Biochemist: The target is a bacterial DUF4325 domain-containing protein: MNKKPEIIINIYDYAGSFAENKDVARTIREKYLFPALKEGKHVILDYSKVDSTTQSFTHALISSAIKNFKEDFFNIVSFKSCTETVRDIIGIVTEYMQKHI

The starting nanobody, numbered sequentially, is: DVQLVESGGGLVQAGGSLRLSCAASGFTFSSDTMYWGRQAPGKGREWVSGIISDGSATAYASSVKGRFTISRDNAKNTLYLQMNNLKPEDTALYYCVKRVYDSSGDEFTLRYKDYWGQGTQVTVSS

Predicted structure:
Amino acid sequence: MNKKPEIIINIYDYAGSFAENKDVARTIREKYLFPALKEGKHVILDYSKVDSTTQSFTHALISSAIKNFKEDFFNIVSFKSCTETVRDIIGIVTEYMQKHI
Amino acid sequence: DVQLVESGGGLVQAGGSLRLSCAASGFTFSSDTMYWGRQAPGKGREWVSGIISDGSATAYASSVKGRFTISRDNAKNTLYLQMNNLKPEDTALYYCVKRVYDSSGDEFTLRYKDYWGQGTQVTVSS
């Protein structure tokens, strides 16, 4: 087969071009991200058409997943088609969550 | 060859101020998120503050928020940390840090490698 088991989550479909709504982020996390991670599936968070995001949206989306899955999150979740701004925000939230480096 | 050189540390009395600088070379500084870390005696390394590539968003550890200000000058390839109202618990070796995430094509993961400077010592006397 040409692909591993994986889930593609299209952020734009839920959050639009400016991904800011924390309730939407929590919904994506609870309905799609956590179930896929618990099953050990690879997850692609696809940011196509997303121009920008906020630290609060990103924190709501990924911080508890990083906390619960730790190094496994880093290995099985990828971020696709991010603008430079979106990538930067994901990075800084991730750094903040890892209080000890 | 990535190089990060911190300066501006020293001995200061509690309540005082210091401004740290980090001169960066060997990479495109203006395209990277940068951060400051510190290591107090007998403790692990601690994240202090970060700033995104264009400087428009910053983050701070709760222990320093309101007292420290991170900034950058992309024309000079320099990262700064303004430290005000310093406390003895701020005593540490302070590091400028570049984090590089693992990427391929238009995808990246949060797997990373950190590049650290040699650090600059800040000692706050009571």

Structural biologist: Every structure and outcome here is a model's prediction, untested by experiment.

Biochemist: What does Leu110Arg do? This CDR3 leucine sits against the target's Phe73, Phe74, Phe79 and Thr94.

Structural biologist: The mutant scores far below the starting design and cannot be placed reliably on the target. Burying a charge among phenylalanines is probably costly.

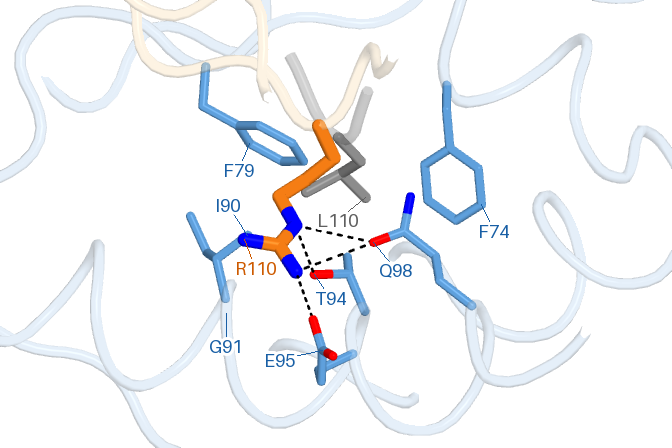
Leu110Arg near target Phe74, Phe79 and Thr94, with the old side chain gray, the new orange and target residues blue. Dashes in these pictures mark polar contacts in a single prediction; the description keeps to bonds found in a majority of the models.

Biochemist: And Tyr35Ser, in CDR1? The tyrosine contacts the target's Glu95 and Ile101.

Structural biologist: Predicted affinity is higher, making this the incumbent. Serine only grazes Glu95, so the gain may come from relieving crowding.

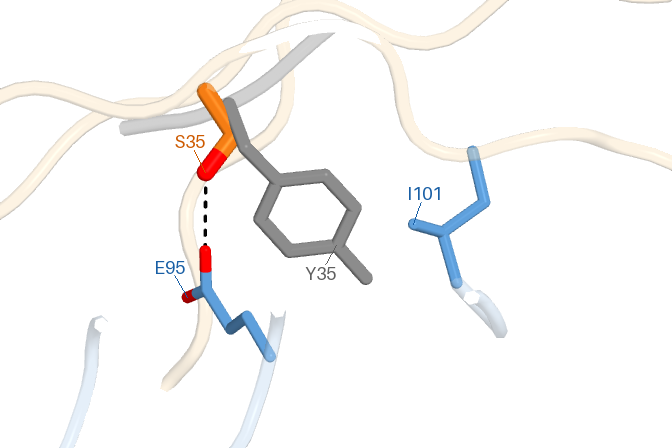
Tyr35Ser with target Glu95 and Ile101.

Biochemist: CDR3's Tyr101 lies against the target's Gly91 and hydrogen-bonds to its backbone. What about Tyr101Met?

Structural biologist: It ranks worse. Methionine still covers Gly91 but cannot make that bond, and binder Ser53 loses its bond to target Glu84. These losses seem to outweigh new packing elsewhere.

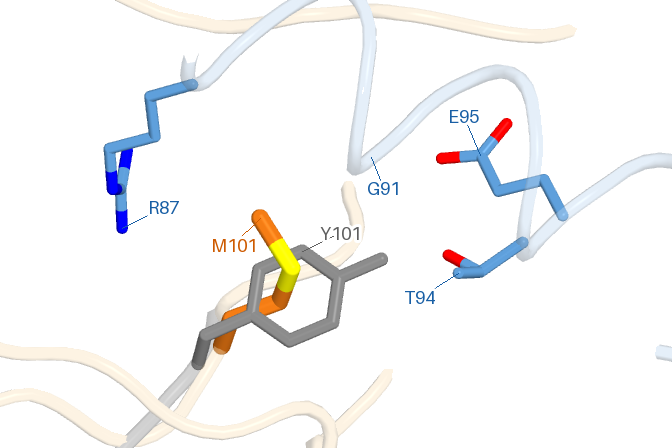
Tyr101Met with target Arg87, Gly91, Thr94 and Glu95.

Biochemist: How does Leu110Val fare, at the leucine among the target's phenylalanines?

Structural biologist: The modelled interface deteriorates sharply. Valine reaches the same residues, though binder Arg111 loses contact with target Phe74. Being hydrophobic is apparently not enough: the shorter, branched side chain may fill the pocket poorly.

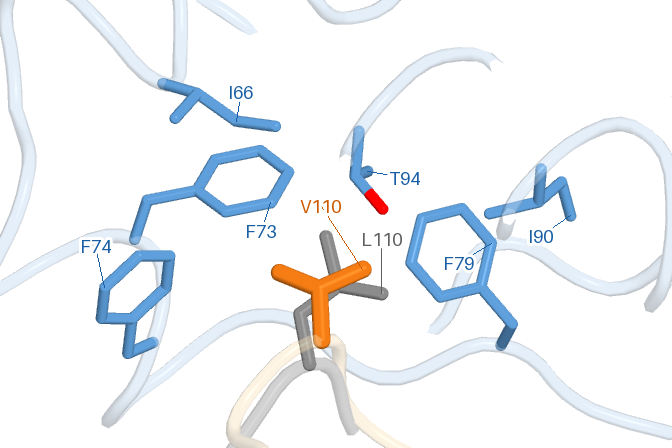
Leu110Val with target Phe73, Phe74, Phe79 and Thr94.

Biochemist: In CDR2, Ile52 rests on the target's Asp88, Ile89 and Ile92. What happens with Ile52Leu?

Structural biologist: It is a far poorer predicted binder. The partners are unchanged, so contacts don't explain it; isoleucine's branching near the backbone may suit the local shape.

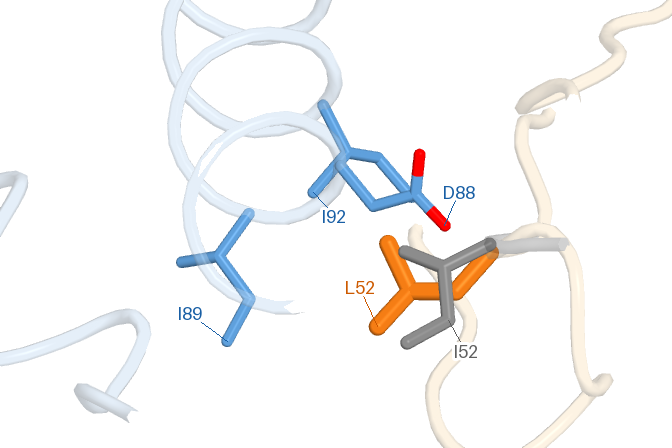
Ile52Leu with target Asp88, Ile89 and Ile92.

Biochemist: Its neighbor Ile51 just brushes the target's Ile92. And Ile51Phe?

Structural biologist: That ranks far worse, with no dependable binding arrangement. Position 51 usually points into a nanobody's core, so a bulky ring might distort CDR2.

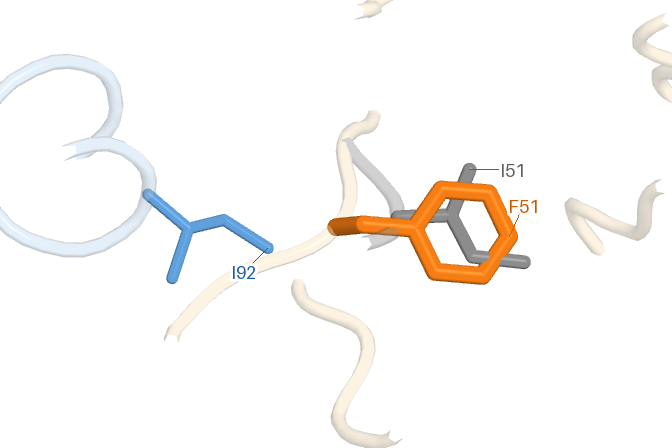
Ile51Phe, laid onto the earlier design's pose, with target Ile92.

Biochemist: What about Ser53His? This CDR2 serine hydrogen-bonds to the target's Glu84 and Asp88.

Structural biologist: The modelled interface improves, and the change joins Tyr35Ser in the incumbent. Histidine gives up the Glu84 bond but keeps those to Asp88 and lies against Glu84, Thr85 and Asp88. It likely helps by covering more of this helix while staying polar.

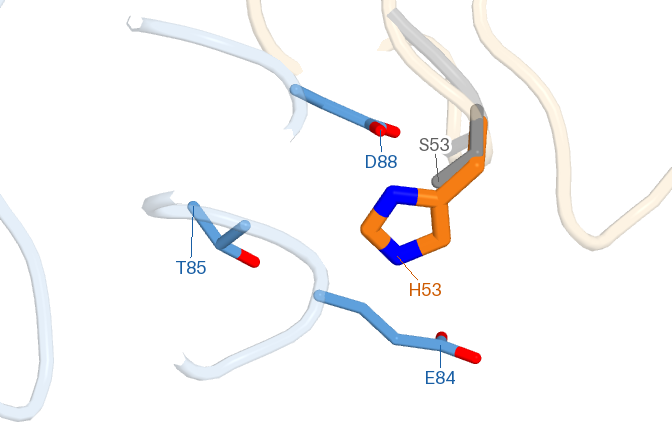
Ser53His with target Glu84, Thr85 and Asp88.

Biochemist: Ala57, also in CDR2, lightly touches the target's Gln55 and Ile92. How does Ala57Leu compare?

Structural biologist: It scores below the incumbent. Leucine makes fuller contact with both residues, so the contacts offer no clear reason.

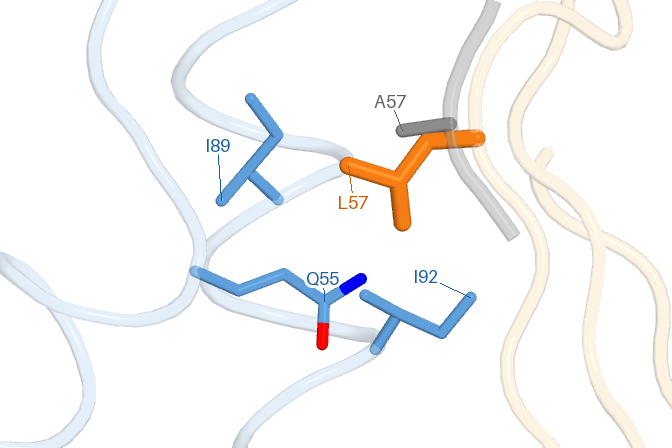
Ala57Leu with target Gln55, Ile89 and Ile92.

Biochemist: And Arg99Asp, in CDR3? The arginine lies along the target's Glu95 and hydrogen-bonds to Gln98.

Structural biologist: Predicted affinity is far lower, and the complex has no trustworthy pose. Aspartate is probably too short to reach Gln98 and repelled by Glu95.

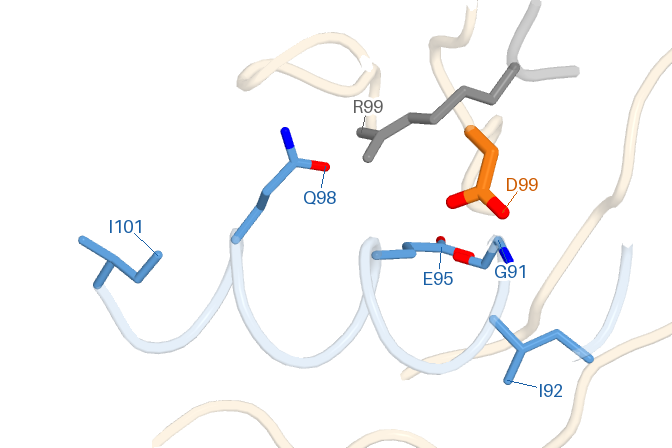
Arg99Asp with target Glu95 and Gln98.

Biochemist: CDR3's Glu107 hydrogen-bonds to the target's Ser78 and forms a salt bridge with Lys80. What does Glu107Gln do?

Structural biologist: It ranks about level, so glutamate stays. Glutamine loses the salt bridge but keeps the Ser78 bond and Lys80 contact, suggesting this charge is dispensable.

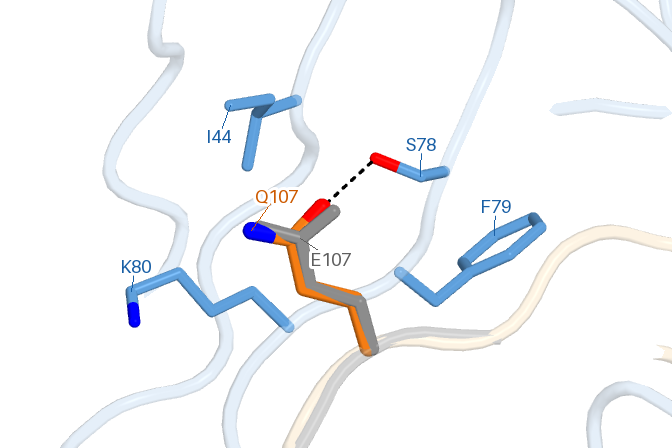
Glu107Gln with target Ser78 and Lys80.

Biochemist: What of Thr33Ala? This CDR1 threonine hydrogen-bonds to the target's Asp88.

Structural biologist: The mutant is a better predicted binder and becomes the incumbent. Alanine simply nestles against Asp88, while binder Ser35 loses a bond to target Glu95 and binder Ile52 loses contact with target Ile92. Those losses don't explain a gain; perhaps a smaller residue seats more easily.

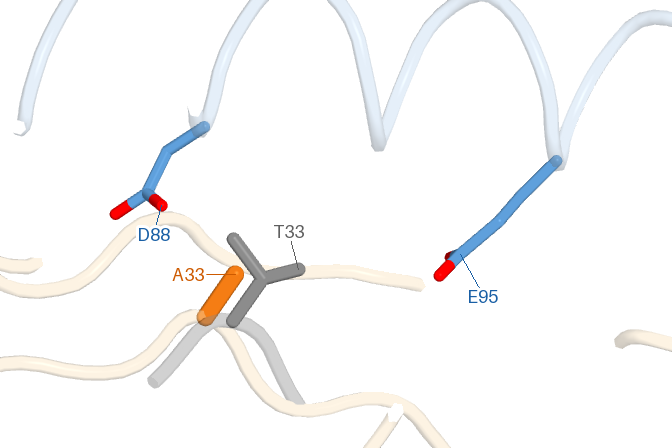
Thr33Ala with target Asp88 and Glu95.

Biochemist: The binder's Ile52 now touches the target's Asp88 and Ile89. How about Ile52Glu?

Structural biologist: It scores far below the incumbent. Glutamate keeps both contacts but brings a negative charge close to Asp88. Repulsion plausibly contributes, though neutral leucine's result suggests shape matters too.

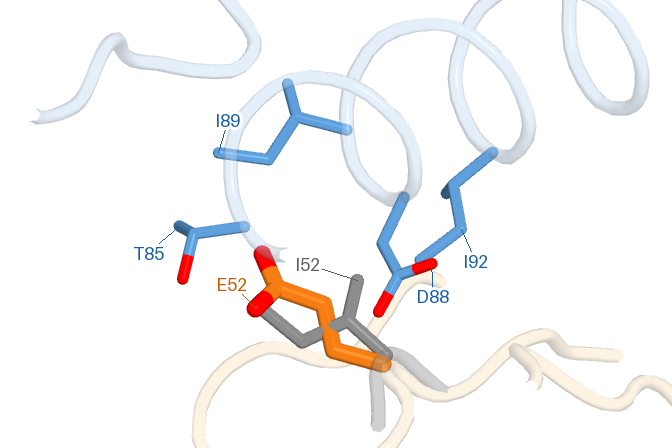
Ile52Glu with target Asp88, Ile89 and Ile92.

Biochemist: And His53Arg? The binder's histidine covers the target's Glu84 and Thr85 and bonds to Asp88.

Structural biologist: Predicted affinity is essentially unchanged, and histidine is kept. Arginine forms salt bridges with Glu84 and Asp88 but approaches the target's positive Arg87, whose bond to binder Ser31's backbone disappears. The effects may cancel.

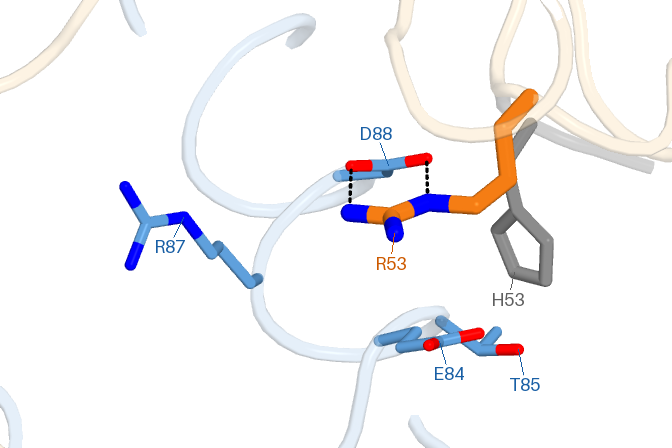
His53Arg with target Glu84, Thr85, Arg87 and Asp88.

Biochemist: Tyr112 in CDR3 only skims the target's Gln98. What happens with Tyr112Ile?

Structural biologist: It ranks worse. Isoleucine makes no lasting target contact, and other contacts shift: binder Phe108 leaves target Ile90, and binder Glu107 loses its salt bridge. The tyrosine may help hold the loop's shape.

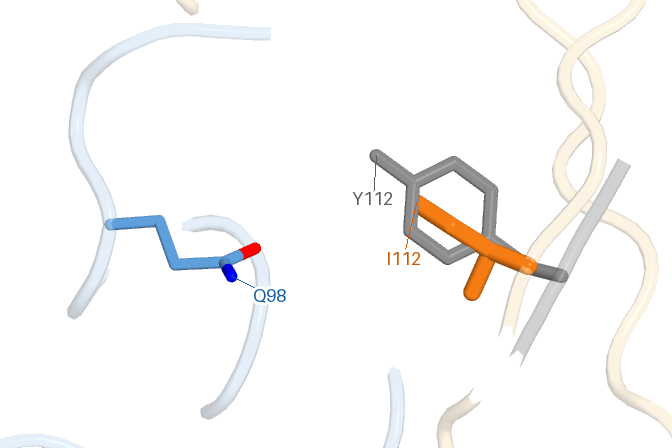
Tyr112Ile with target Gln98.

Biochemist: CDR3's Asp114 has no persistent contact with the target. And Asp114Ile?

Structural biologist: It scores on a par with the incumbent and isn't adopted. Isoleucine meets the target's terminal Ile101, and binder Arg99 gains a salt bridge to target Glu95. A chain end may be too mobile to reward extra contact.

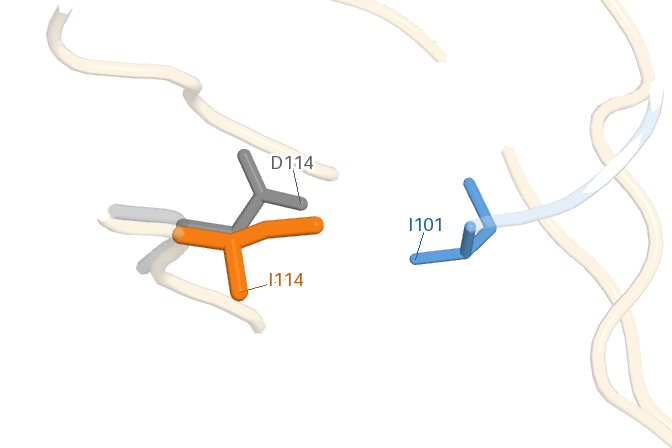
Asp114Ile with target Ile101.

Biochemist: What about Ala57His, where the binder's alanine grazes the target's Gln55, Ile89 and Ile92?

Structural biologist: The modelled interface holds about steady, so alanine remains. Histidine settles against Ile89, and the salt bridge from binder Arg99 to target Glu95 appears here too. As with leucine, added bulk seems to bring no benefit.

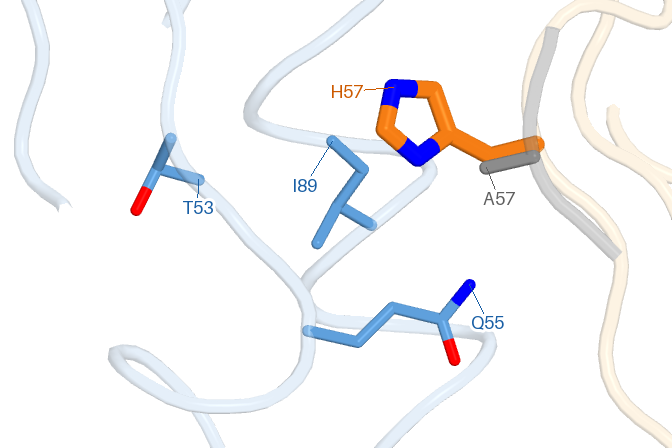
Ala57His with target Thr53, Gln55 and Ile89.

Biochemist: Which design comes out best?

Structural biologist: The one carrying Thr33Ala, Tyr35Ser and Ser53His. It ranks far better than the start, with a confidently predicted interface: DVQLVESGGGLVQAGGSLRLSCAASGFTFSSDAMSWGRQAPGKGREWVSGIIHDGSATAYASSVKGRFTISRDNAKNTLYLQMNNLKPEDTALYYCVKRVYDSSGDEFTLRYKDYWGQGTQVTVSS

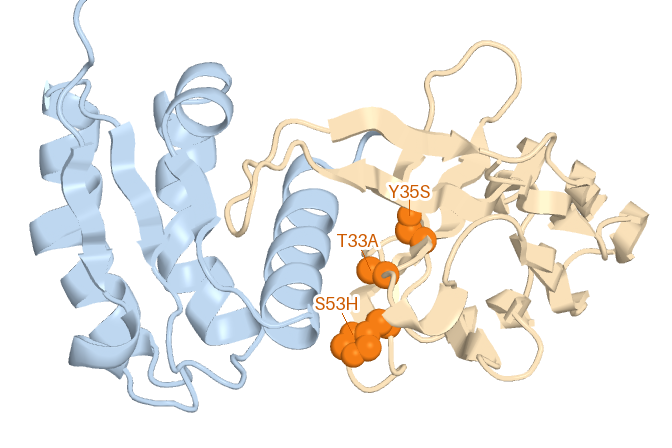
The final complex, target pale blue and binder pale orange, with changed side chains as orange spheres.

Biochemist: What does this target want from a binder?

Structural biologist: The predictions favor a CDR3 that pairs with the target's strand, through backbone bonds from Asp106 to target Ser81 and Phe108 to target Phe79, and sets Leu110 among the target's phenylalanines. Binder position 107 can be acidic or an amide.

Along the target's helix from Glu84 to Gln98, they favor small binder residues at 33 and 35, isoleucine at 52, histidine or arginine at 53, arginine at 99 and tyrosine at 101. Framework Trp47 also lies against this helix, though no mutant probes it.

They argue against acids facing the target's Asp88 or Glu95, and against charge or a shorter side chain at binder position 110. Phenylalanine at 51, leucine at 52 or 57, and isoleucine at 112 also lower predicted affinity. Shape appears to matter more here than simply adding contacts.